# Fitting a nanobody to a HIT family protein

A binder for this site had to cover oily side chains, satisfy exposed backbone groups and live with a border of mixed charges, all at once. The target, a HIT family protein from Pseudomonadota, presented an N-terminal strand alongside helices, with isoleucines, leucines and methionines scattered among arginines and acids.

Target sequence: MIIIDAQEPDYPGFCRVIWRDHVREMSDLTADEQQRLMALVFTVERALRSHFTPDKINLASFGNQVPHLHWHVIPRFTQDRHFPNPVWATASRDEGYRPRVTSEELRDLINSFME

Starting nanobody (VHH) sequence: QVQLQESGGGLVMTGGSLRLSCAVSGRNFEYYLIAWFRQAPGKEREFVSGMYWSDGYTYSADSVKDRFTISRDKTKNTVYLQMNSLKPEDTAVYYCAAGLIINEDDYDKPSAYDYWGQGTQVTVSS

Predicted complex (target, then binder):
């Protein structure tokens, strides 16, 4: 499993945790595999909370378009583009708050929570 | 903390083969890309080949993809670089490195790797 920067322009810090083997549903994983995947999701969540101090973290797993298990980990702010809506729904405003972060800074941040 | 120890370098004739080993230890390295870089005298470090420890997904530089194969042995916590059909231009110090790669465009950038071995010399004679 891997962590990627989603590189969504409206949502700096938006990450995905991806199980690359072809598994359709979380319940198709063993209990140990489920625990390892969610532990990594929570590591990313803690890293984002520490740096961004977001109003909320959104965690979601859909998979309708991509057949691999993956979790979105999204720092949310009350003035972001979609708040209180999900980021895939109707936008609440034309321009939203988006803190700056580079992929390198995000990598270093997450990496510090891996150690 | 991830520790990396290379071995298996040496002198080999043109057309010969050599297998490098990188012993990996530490915490959470299963989420890392473990990669080989090389540096010839007077040149910058260049990416050779890399593998995600967890699922075995690989990257290889076009210049070596037909001759070099990366693999791992999970029981020995070791990454291998099998180098075949060696050429004098493959002469370099070979480094094992580990990094958390979250942007796939960064897999070949030395700056994306946090942990480095000391290097092992490979010399290909004509």
């Amino acid at each position: 499993m891997i962590i990627i920067d989603a590189q969504e322009p409206d949502y700096p810090g938006f990450c995905r945790v991806i199980w690359r083997d072809h598994v359709r549903e979380m319940s198709d994983l063993t209990a140990d595999e489920q625990q390892r995947l969610m532990a990594l999701v929570f590591t990313v969540e803690r890293a984002l909370r520490s740096h961004f101090t977001p109003d909320k973290i959104n965690l979601a797993s859909f998979g309708n378009q991509v057949p691999h298990l993956h979790w979105h980990v999204i720092p949310r702010f009350t003035q972001d583009r979609h708040f209180p809506n999900p980021v895939w729904a109707t936008a609440s405003r034309d321009e939203g708050y988006r803190p700056r972060v580079t992929s390198e800074e995000l990598r270093d941040l997450i990496n510090s929570f891996m150690e | 903390q991830v520790q990396l120890q290379e071995s298996g370098g040496g002198l080999v004739m043109t057309g010969g083969s050599l297998r490098l080993s990188c012993a990996v230890s530490g915490r959470n390295f299963e989420y890392y890309l473990i990669a080989w870089f090389r540096q010839a005298p007077g040149k910058e470090r260049e990416f050779v080949s890399g593998m995600y420890w967890s699922d075995g997904y690989t990257y290889s530089a076009d210049s070596v993809k037909d001759r070099f194969t990366i693999s791992r042995d999970k029981t020995k916590n070791t990454v291998y670089l099998q180098m075949n059909s060696l050429k004098p231009e493959d002469t370099a110090v070979y480094y094992c490195a580990a990094g958390l790669i979250i942007n796939e465009d960064d897999y070949d950038k030395p700056s994306a790797y946090d942990y480095w071995g000391q290097g092992t010399q490979v010399t290909v004679s004509s």

Residues are numbered sequentially along each chain, without an antibody numbering scheme. All structures and binding outcomes here came from computation, and none was measured.

In the starting model, the binder's CDR1 lay near the target's Met1, Leu40 and Met114, while CDR2 met Ile2 and Arg20. CDR3 reached both the strand and the helix carrying the target's Arg107 and Asn111. Each round mutated the baseline, meaning the best design up to that point.

## Round 1: Y57R

The binder's Tyr57, in CDR2, rested against the target's Arg20. Predicted affinity after Y57R stood level with that of the baseline, which was kept. The new arginine placed a positive charge near Arg20 at no evident cost, perhaps because water could screen the pair.

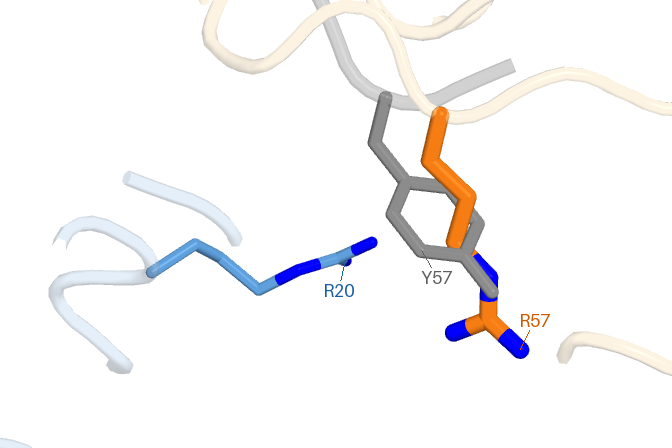
Y57R beside the target's Arg20, with the old side chain in gray, the new one in orange and target residues in blue. Dashes in these pictures mark polar contacts in a single prediction; a bond that most other predictions lack is treated as absent in the text.

## Round 2: D55P and I102W

The binder's Asp55, in CDR2, formed a salt bridge with the target's Arg20. Ile102, in CDR3, nestled among the target's Ile3, Ile4, Asp5, Leu106 and Arg107, and its backbone hydrogen-bonded to that of Asp5.

Following D55P and I102W, the modelled complex was far less stable, and both were discarded. The variant could not be placed reliably on the target. Proline removed a charge and tryptophan may have overfilled a snug space, but the two effects could not be separated.

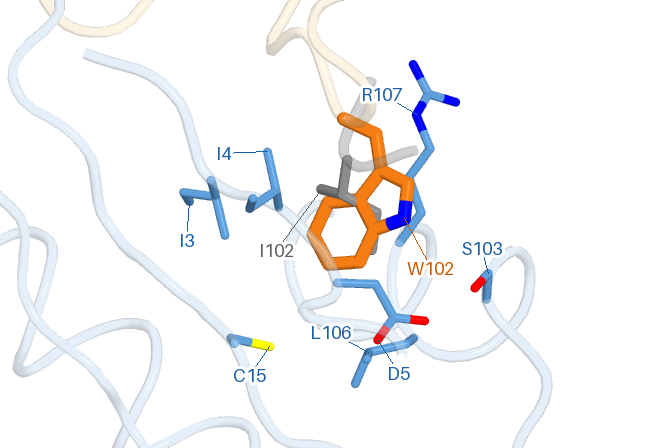
I102W among the target's Ile3, Ile4, Asp5, Cys15, Ser103, Leu106 and Arg107.

## Round 3: Y31F

The binder's Tyr31, in CDR1, leaned on the target's Met1, Leu40 and Met114. Y31F probably made no difference to binding, according to the prediction, so the baseline stayed. Phenylalanine touched the same residues, suggesting that the tyrosine hydroxyl added little on this nonpolar patch.

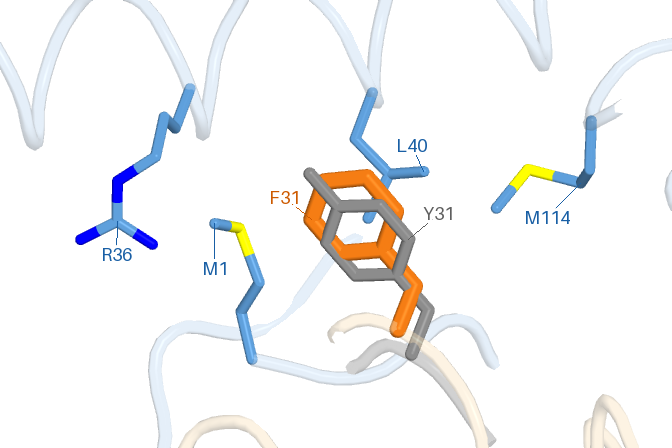
Y31F with the target's Met1, Arg36, Leu40 and Met114.

## Round 4: Y31Q

Y31Q replaced the same binder ring, which covered the target's Met1, Leu40 and Met114, with a flexible amide. Our calculations indicated that it was neutral toward complex formation, and it was not adopted. Glutamine lost Met1 but still reached Leu40 and Met114. Apparently the patch did not require an aromatic partner.

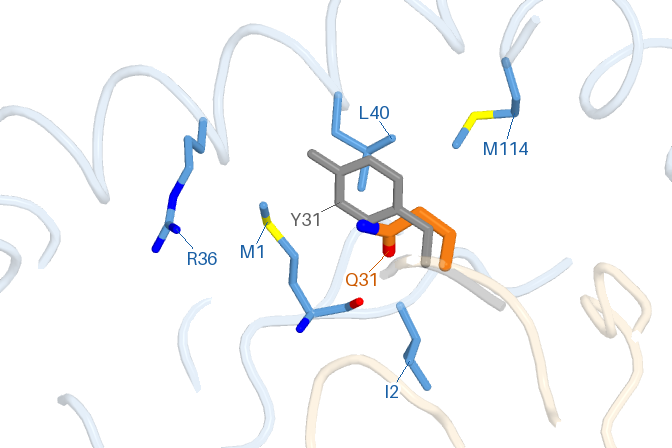
Y31Q with the target's Met1, Ile2, Arg36, Leu40 and Met114.

## Round 5: I102P

This round changed only the binder's Ile102, which sat between the target's strand and helix and paired with the backbone of Asp5. The I102P variant was expected to bind much less tightly than the baseline and was dropped.

No dependable arrangement of the complex emerged. Proline is shorter than isoleucine, lacks a backbone NH and restricts the chain, so it may have spoiled both the nonpolar fit and the backbone pairing.

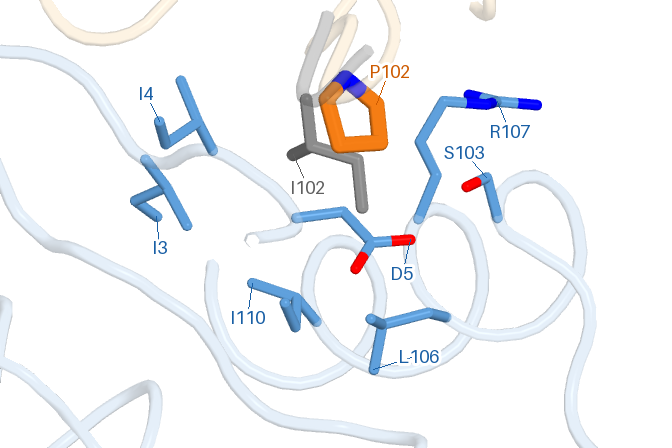
I102P, laid onto the earlier design's pose, with the target's Ile3, Ile4, Asp5, Ser103, Leu106, Arg107 and Ile110.

## Round 6: R27K and L100G

The binder's Arg27, in CDR1, only grazed the target's Glu115, whereas Leu100, in CDR3, pressed against the target's Ile110 and Asn111. The computed effect of R27K with L100G was to weaken binding greatly, and neither was kept.

The variant's position on the target was uncertain. Glycine would have removed a nonpolar contact and loosened the loop, a likelier cause than the conservative lysine, although neither mutation was tested alone.

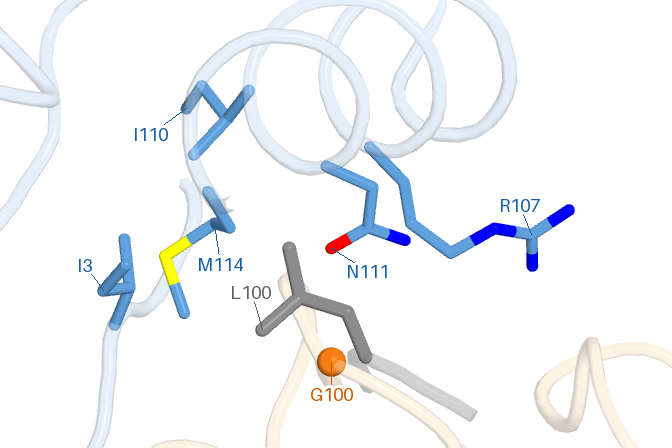
L100G with the target's Ile3, Arg107, Ile110, Asn111 and Met114.

## Round 7: I101R and D114Y

In the binder's CDR3, Ile101 brushed the target's Ile3. The binder's Asp114 formed a salt bridge with the target's Arg107 and a hydrogen bond with Asn111, while lying near the like-charged Asp108.

Predicted affinity after I101R and D114Y stood far below that of the baseline, which remained in place. The modelling settled on no trustworthy complex. Losing the aspartate's polar contacts could have been responsible, as could bringing an arginine near a nonpolar strand residue.

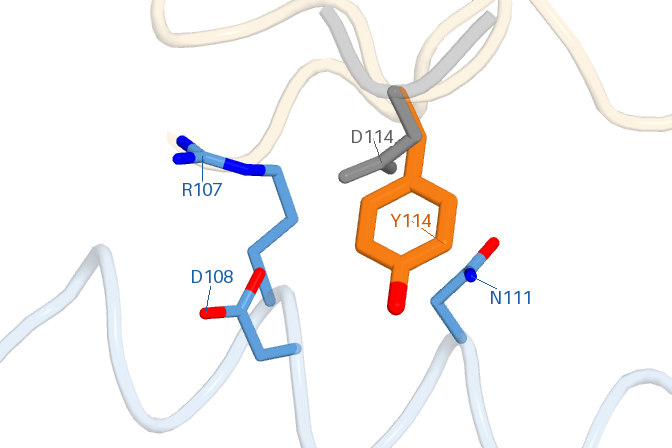
D114Y with the target's Arg107, Asp108 and Asn111.

## Round 8: S54D

The binder's Ser54, in CDR2, hydrogen-bonded to the backbone of the target's Met1. Following S54D, the modelled complex was more stable, and this variant became the baseline.

Aspartate made the same hydrogen bond, so the contacts alone did not explain the gain. A carboxylate may have been a stronger acceptor, or may have benefited from the positive charge of the target's nearby Arg36.

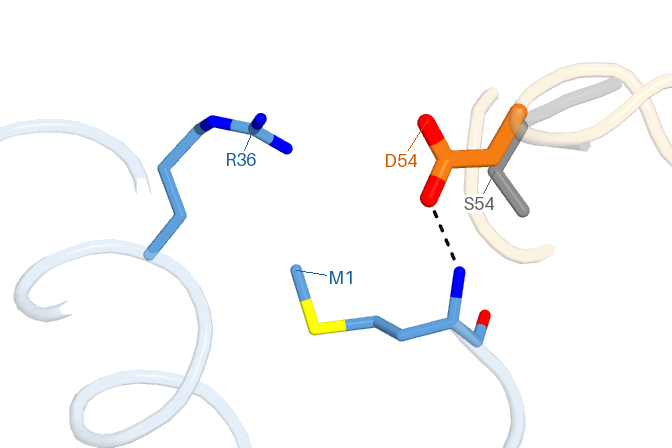
S54D with the target's Met1 and Arg36.

## Round 9: Y57E

The binder's Tyr57, lying against the target's Arg20, was replaced by an acid. In the prediction, Y57E probably left binding unchanged, and tyrosine was retained.

Glutamate kept the contact and added a salt bridge to Arg20. Since neither charge had mattered on its own here, the position may have been too exposed for an ion pair to repay the cost of shedding water.

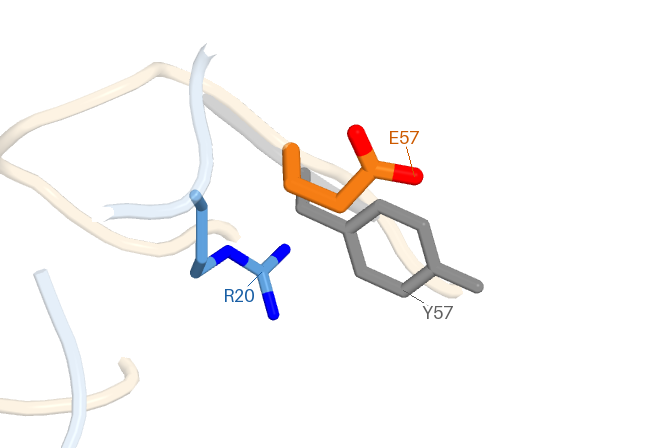
Y57E beside the target's Arg20.

## Round 10: Y31I

Y31I put a branched aliphatic side chain where the binder's tyrosine met the target's Met1, Leu40 and Met114. Our calculations indicated that it neither favored nor disfavored complex formation, so the baseline held.

Isoleucine kept Leu40 and Met114 but lost Met1, while the binder's Leu100 gained contact with the target's Arg107. As with glutamine, reaching Met1 from here seemed optional.

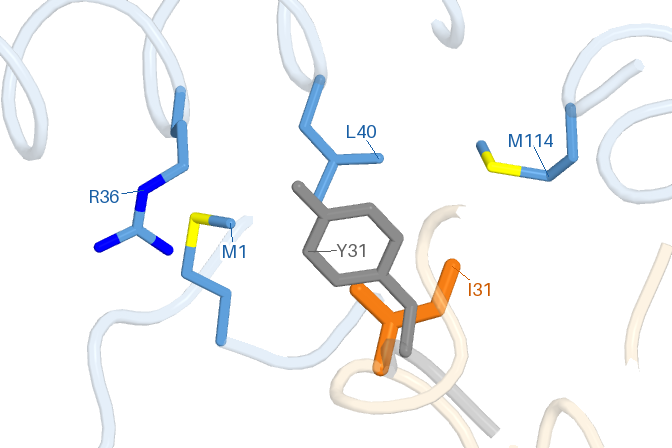
Y31I with the target's Met1, Arg36, Leu40 and Met114.

## Round 11: Y31W and Y115S

The binder's Tyr31 still covered the target's Met1, Leu40 and Met114, and its Tyr115, in CDR3, lightly touched the target's Asn111 in this baseline. The variant with Y31W and Y115S was expected to bind about as well as the baseline and was not carried forward.

Tryptophan kept the tyrosine's partners, while serine made no lasting contact. The binder's Glu30 and Asp54 gained salt bridges to the target's Arg36, and its Tyr32 settled against Asn111, but its Asp114 lost the salt bridge to Arg107. These shifts may have offset one another.

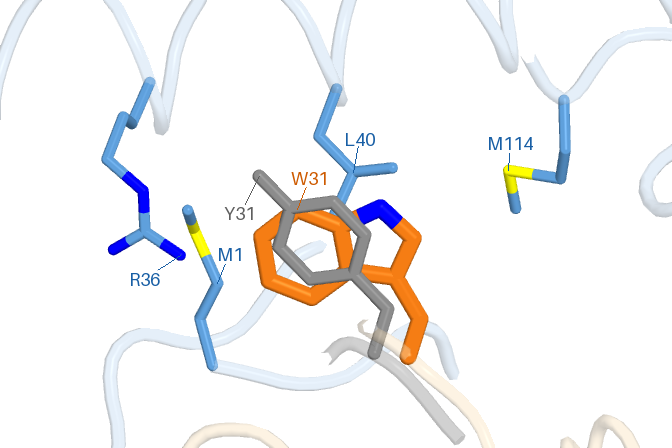
Y31W with the target's Met1, Arg36, Leu40 and Met114.

## Round 12: Y57R and A112P

The binder's Tyr57 lay against the target's Arg20, and its Ala112, in CDR3, hydrogen-bonded through the backbone to the target's Arg107. The computed effect of Y57R with A112P was to strengthen binding, and both entered the baseline.

Arg57 contacted Arg20 despite their like charges. Pro112 preserved the backbone hydrogen bond and also nestled against Arg107. Added contact and a stiffer loop were plausible reasons, as Y57R had been neutral in round 1. However, that test preceded S54D and A112P was never tried alone, so the gain belonged to the pair.

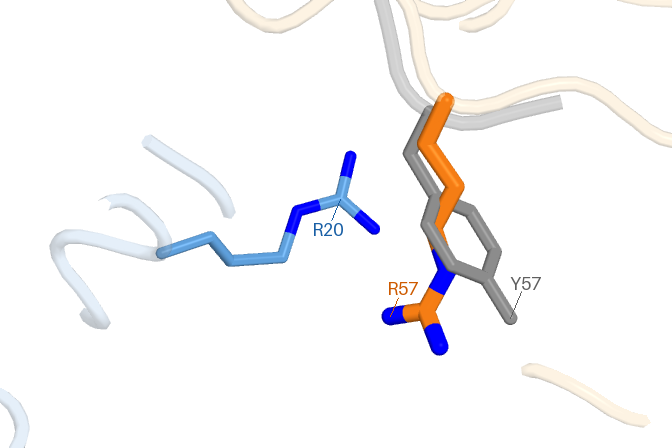
Y57R beside the target's Arg20.

## Round 13: Y32E

The binder's Tyr32, in CDR1, hydrogen-bonded to the target's Asn111. Predicted affinity after Y32E stood far below that of the baseline, so tyrosine stayed.

Glutamate found no stable partner on the target. The binder's Tyr115 also lost a hydrogen bond to the target's Glu115, and the binder's Asp114 no longer lay near Asp108. The tyrosine may therefore have both reached Asn111 and helped to position neighboring CDR3 residues.

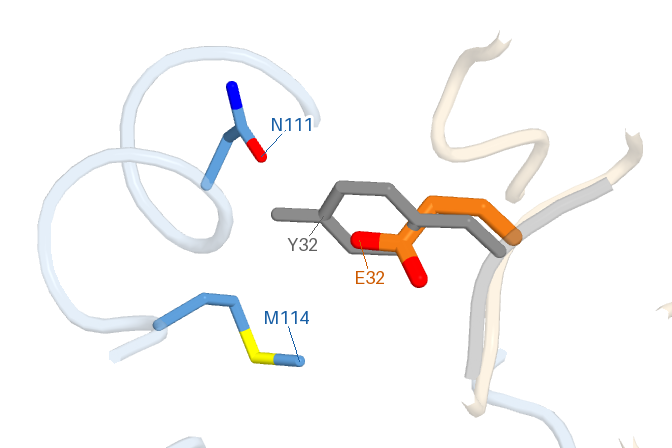
Y32E with the target's Asn111 and Met114.

## Round 14: L100E

L100E introduced a charge where the binder's leucine met the target's Ile110 and Asn111. Following this mutation, the modelled complex was far less stable, and the baseline was unchanged.

The variant had no well-defined placement on the target. Burying a carboxylate beside Ile110 would probably have been costly, and this single mutation supported a need for nonpolar bulk here.

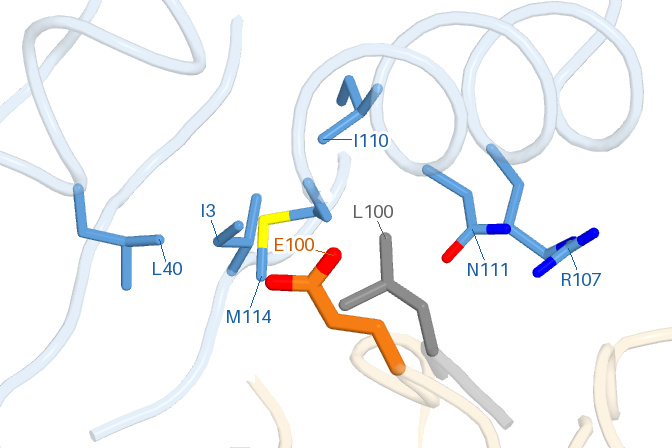
L100E, laid onto the earlier design's pose, with the target's Ile3, Leu40, Arg107, Ile110, Asn111 and Met114.

## Round 15: R27K and L100H

The binder's Arg27 had no persistent target contact in this baseline, while its Leu100 still lay against the target's Ile110 and Asn111. R27K with L100H probably impaired binding severely, by the calculations, and both were set aside.

Again the complex could not be modelled with confidence. A polar, flat histidine may have fitted the leucine's space poorly, in keeping with the glycine and glutamate variants, though a contribution from R27K could not be excluded.

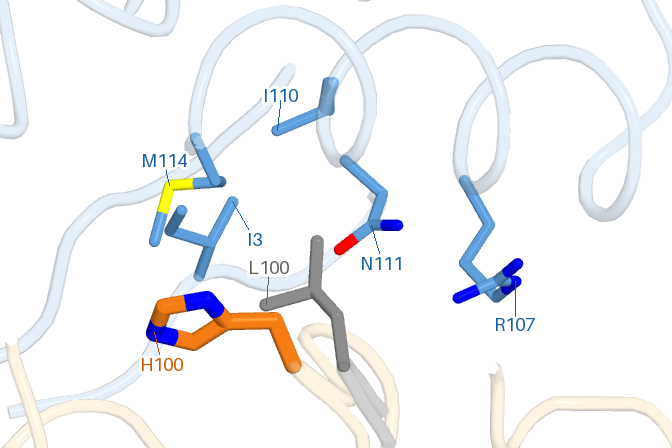
L100H, laid onto the earlier design's pose, with the target's Ile3, Arg107, Ile110, Asn111 and Met114.

## Round 16: Y31F and P112S

The binder's Tyr31 touched the target's Met1, Leu40 and Met114, and its Pro112 met the target's Arg107 through both ring and backbone. Our calculations indicated that Y31F with P112S disfavored complex formation, and the baseline was kept.

Phenylalanine preserved its contacts. Serine held the backbone hydrogen bond but lost the ring's contact with Arg107. Y31F had been neutral on an earlier baseline, which pointed toward the loss of proline without proving it responsible.

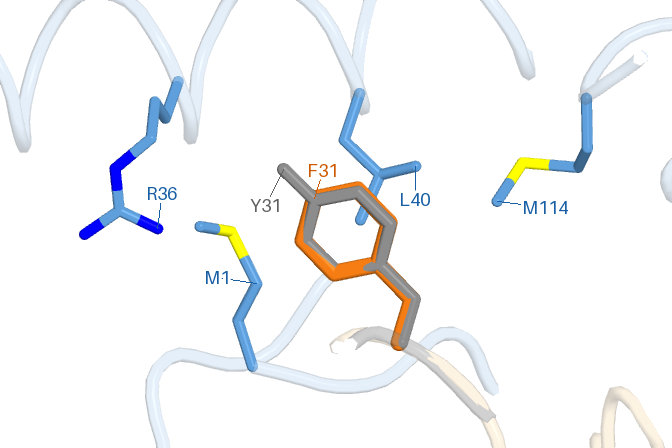
Y31F with the target's Met1, Arg36, Leu40 and Met114.

## The resulting design

The best design came from round 12 and carried S54D, Y57R and A112P. It was predicted to bind far better than the starting nanobody, with a confidently modelled interface.

Final sequence: QVQLQESGGGLVMTGGSLRLSCAVSGRNFEYYLIAWFRQAPGKEREFVSGMYWDDGRTYSADSVKDRFTISRDKTKNTVYLQMNSLKPEDTAVYYCAAGLIINEDDYDKPSPYDYWGQGTQVTVSS

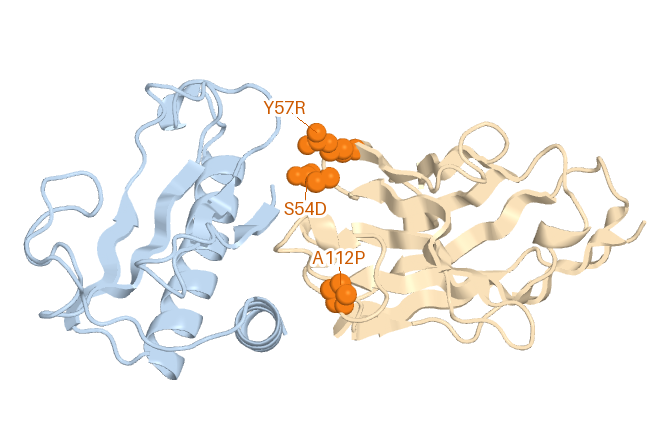
The whole final complex, with the target in pale blue, the binder in pale orange and side chains that differ from the start as orange spheres.

## What this target wants from a binder

The predictions favored a nonpolar core in the binder's CDR3, with Leu100 against the target's Ile110 and Asn111, and Ile102 between strand and helix, paired with the backbone of Asp5. Around that core, they favored the binder's Tyr32 reaching Asn111 and an aspartate at position 54 near the target's Met1. Proline at binder position 112, against the target's Arg107, was also preferred, on evidence from paired mutations only.

The binder's Asp55 and Asp114, facing the target's Arg20 and Arg107, seemed prudent to keep, although neither was changed alone. Binder position 31 accepted aromatic, aliphatic and amide side chains, and position 57 accepted either charge, so an extra salt bridge did not guarantee a predicted gain.

The clearest things to avoid in the binder were glutamate at 32 or 100 and proline at 102. Paired mutations also cast doubt on glycine or histidine at 100 and tryptophan at 102. Overall, the models favored preserving the aliphatic core and refining its surroundings.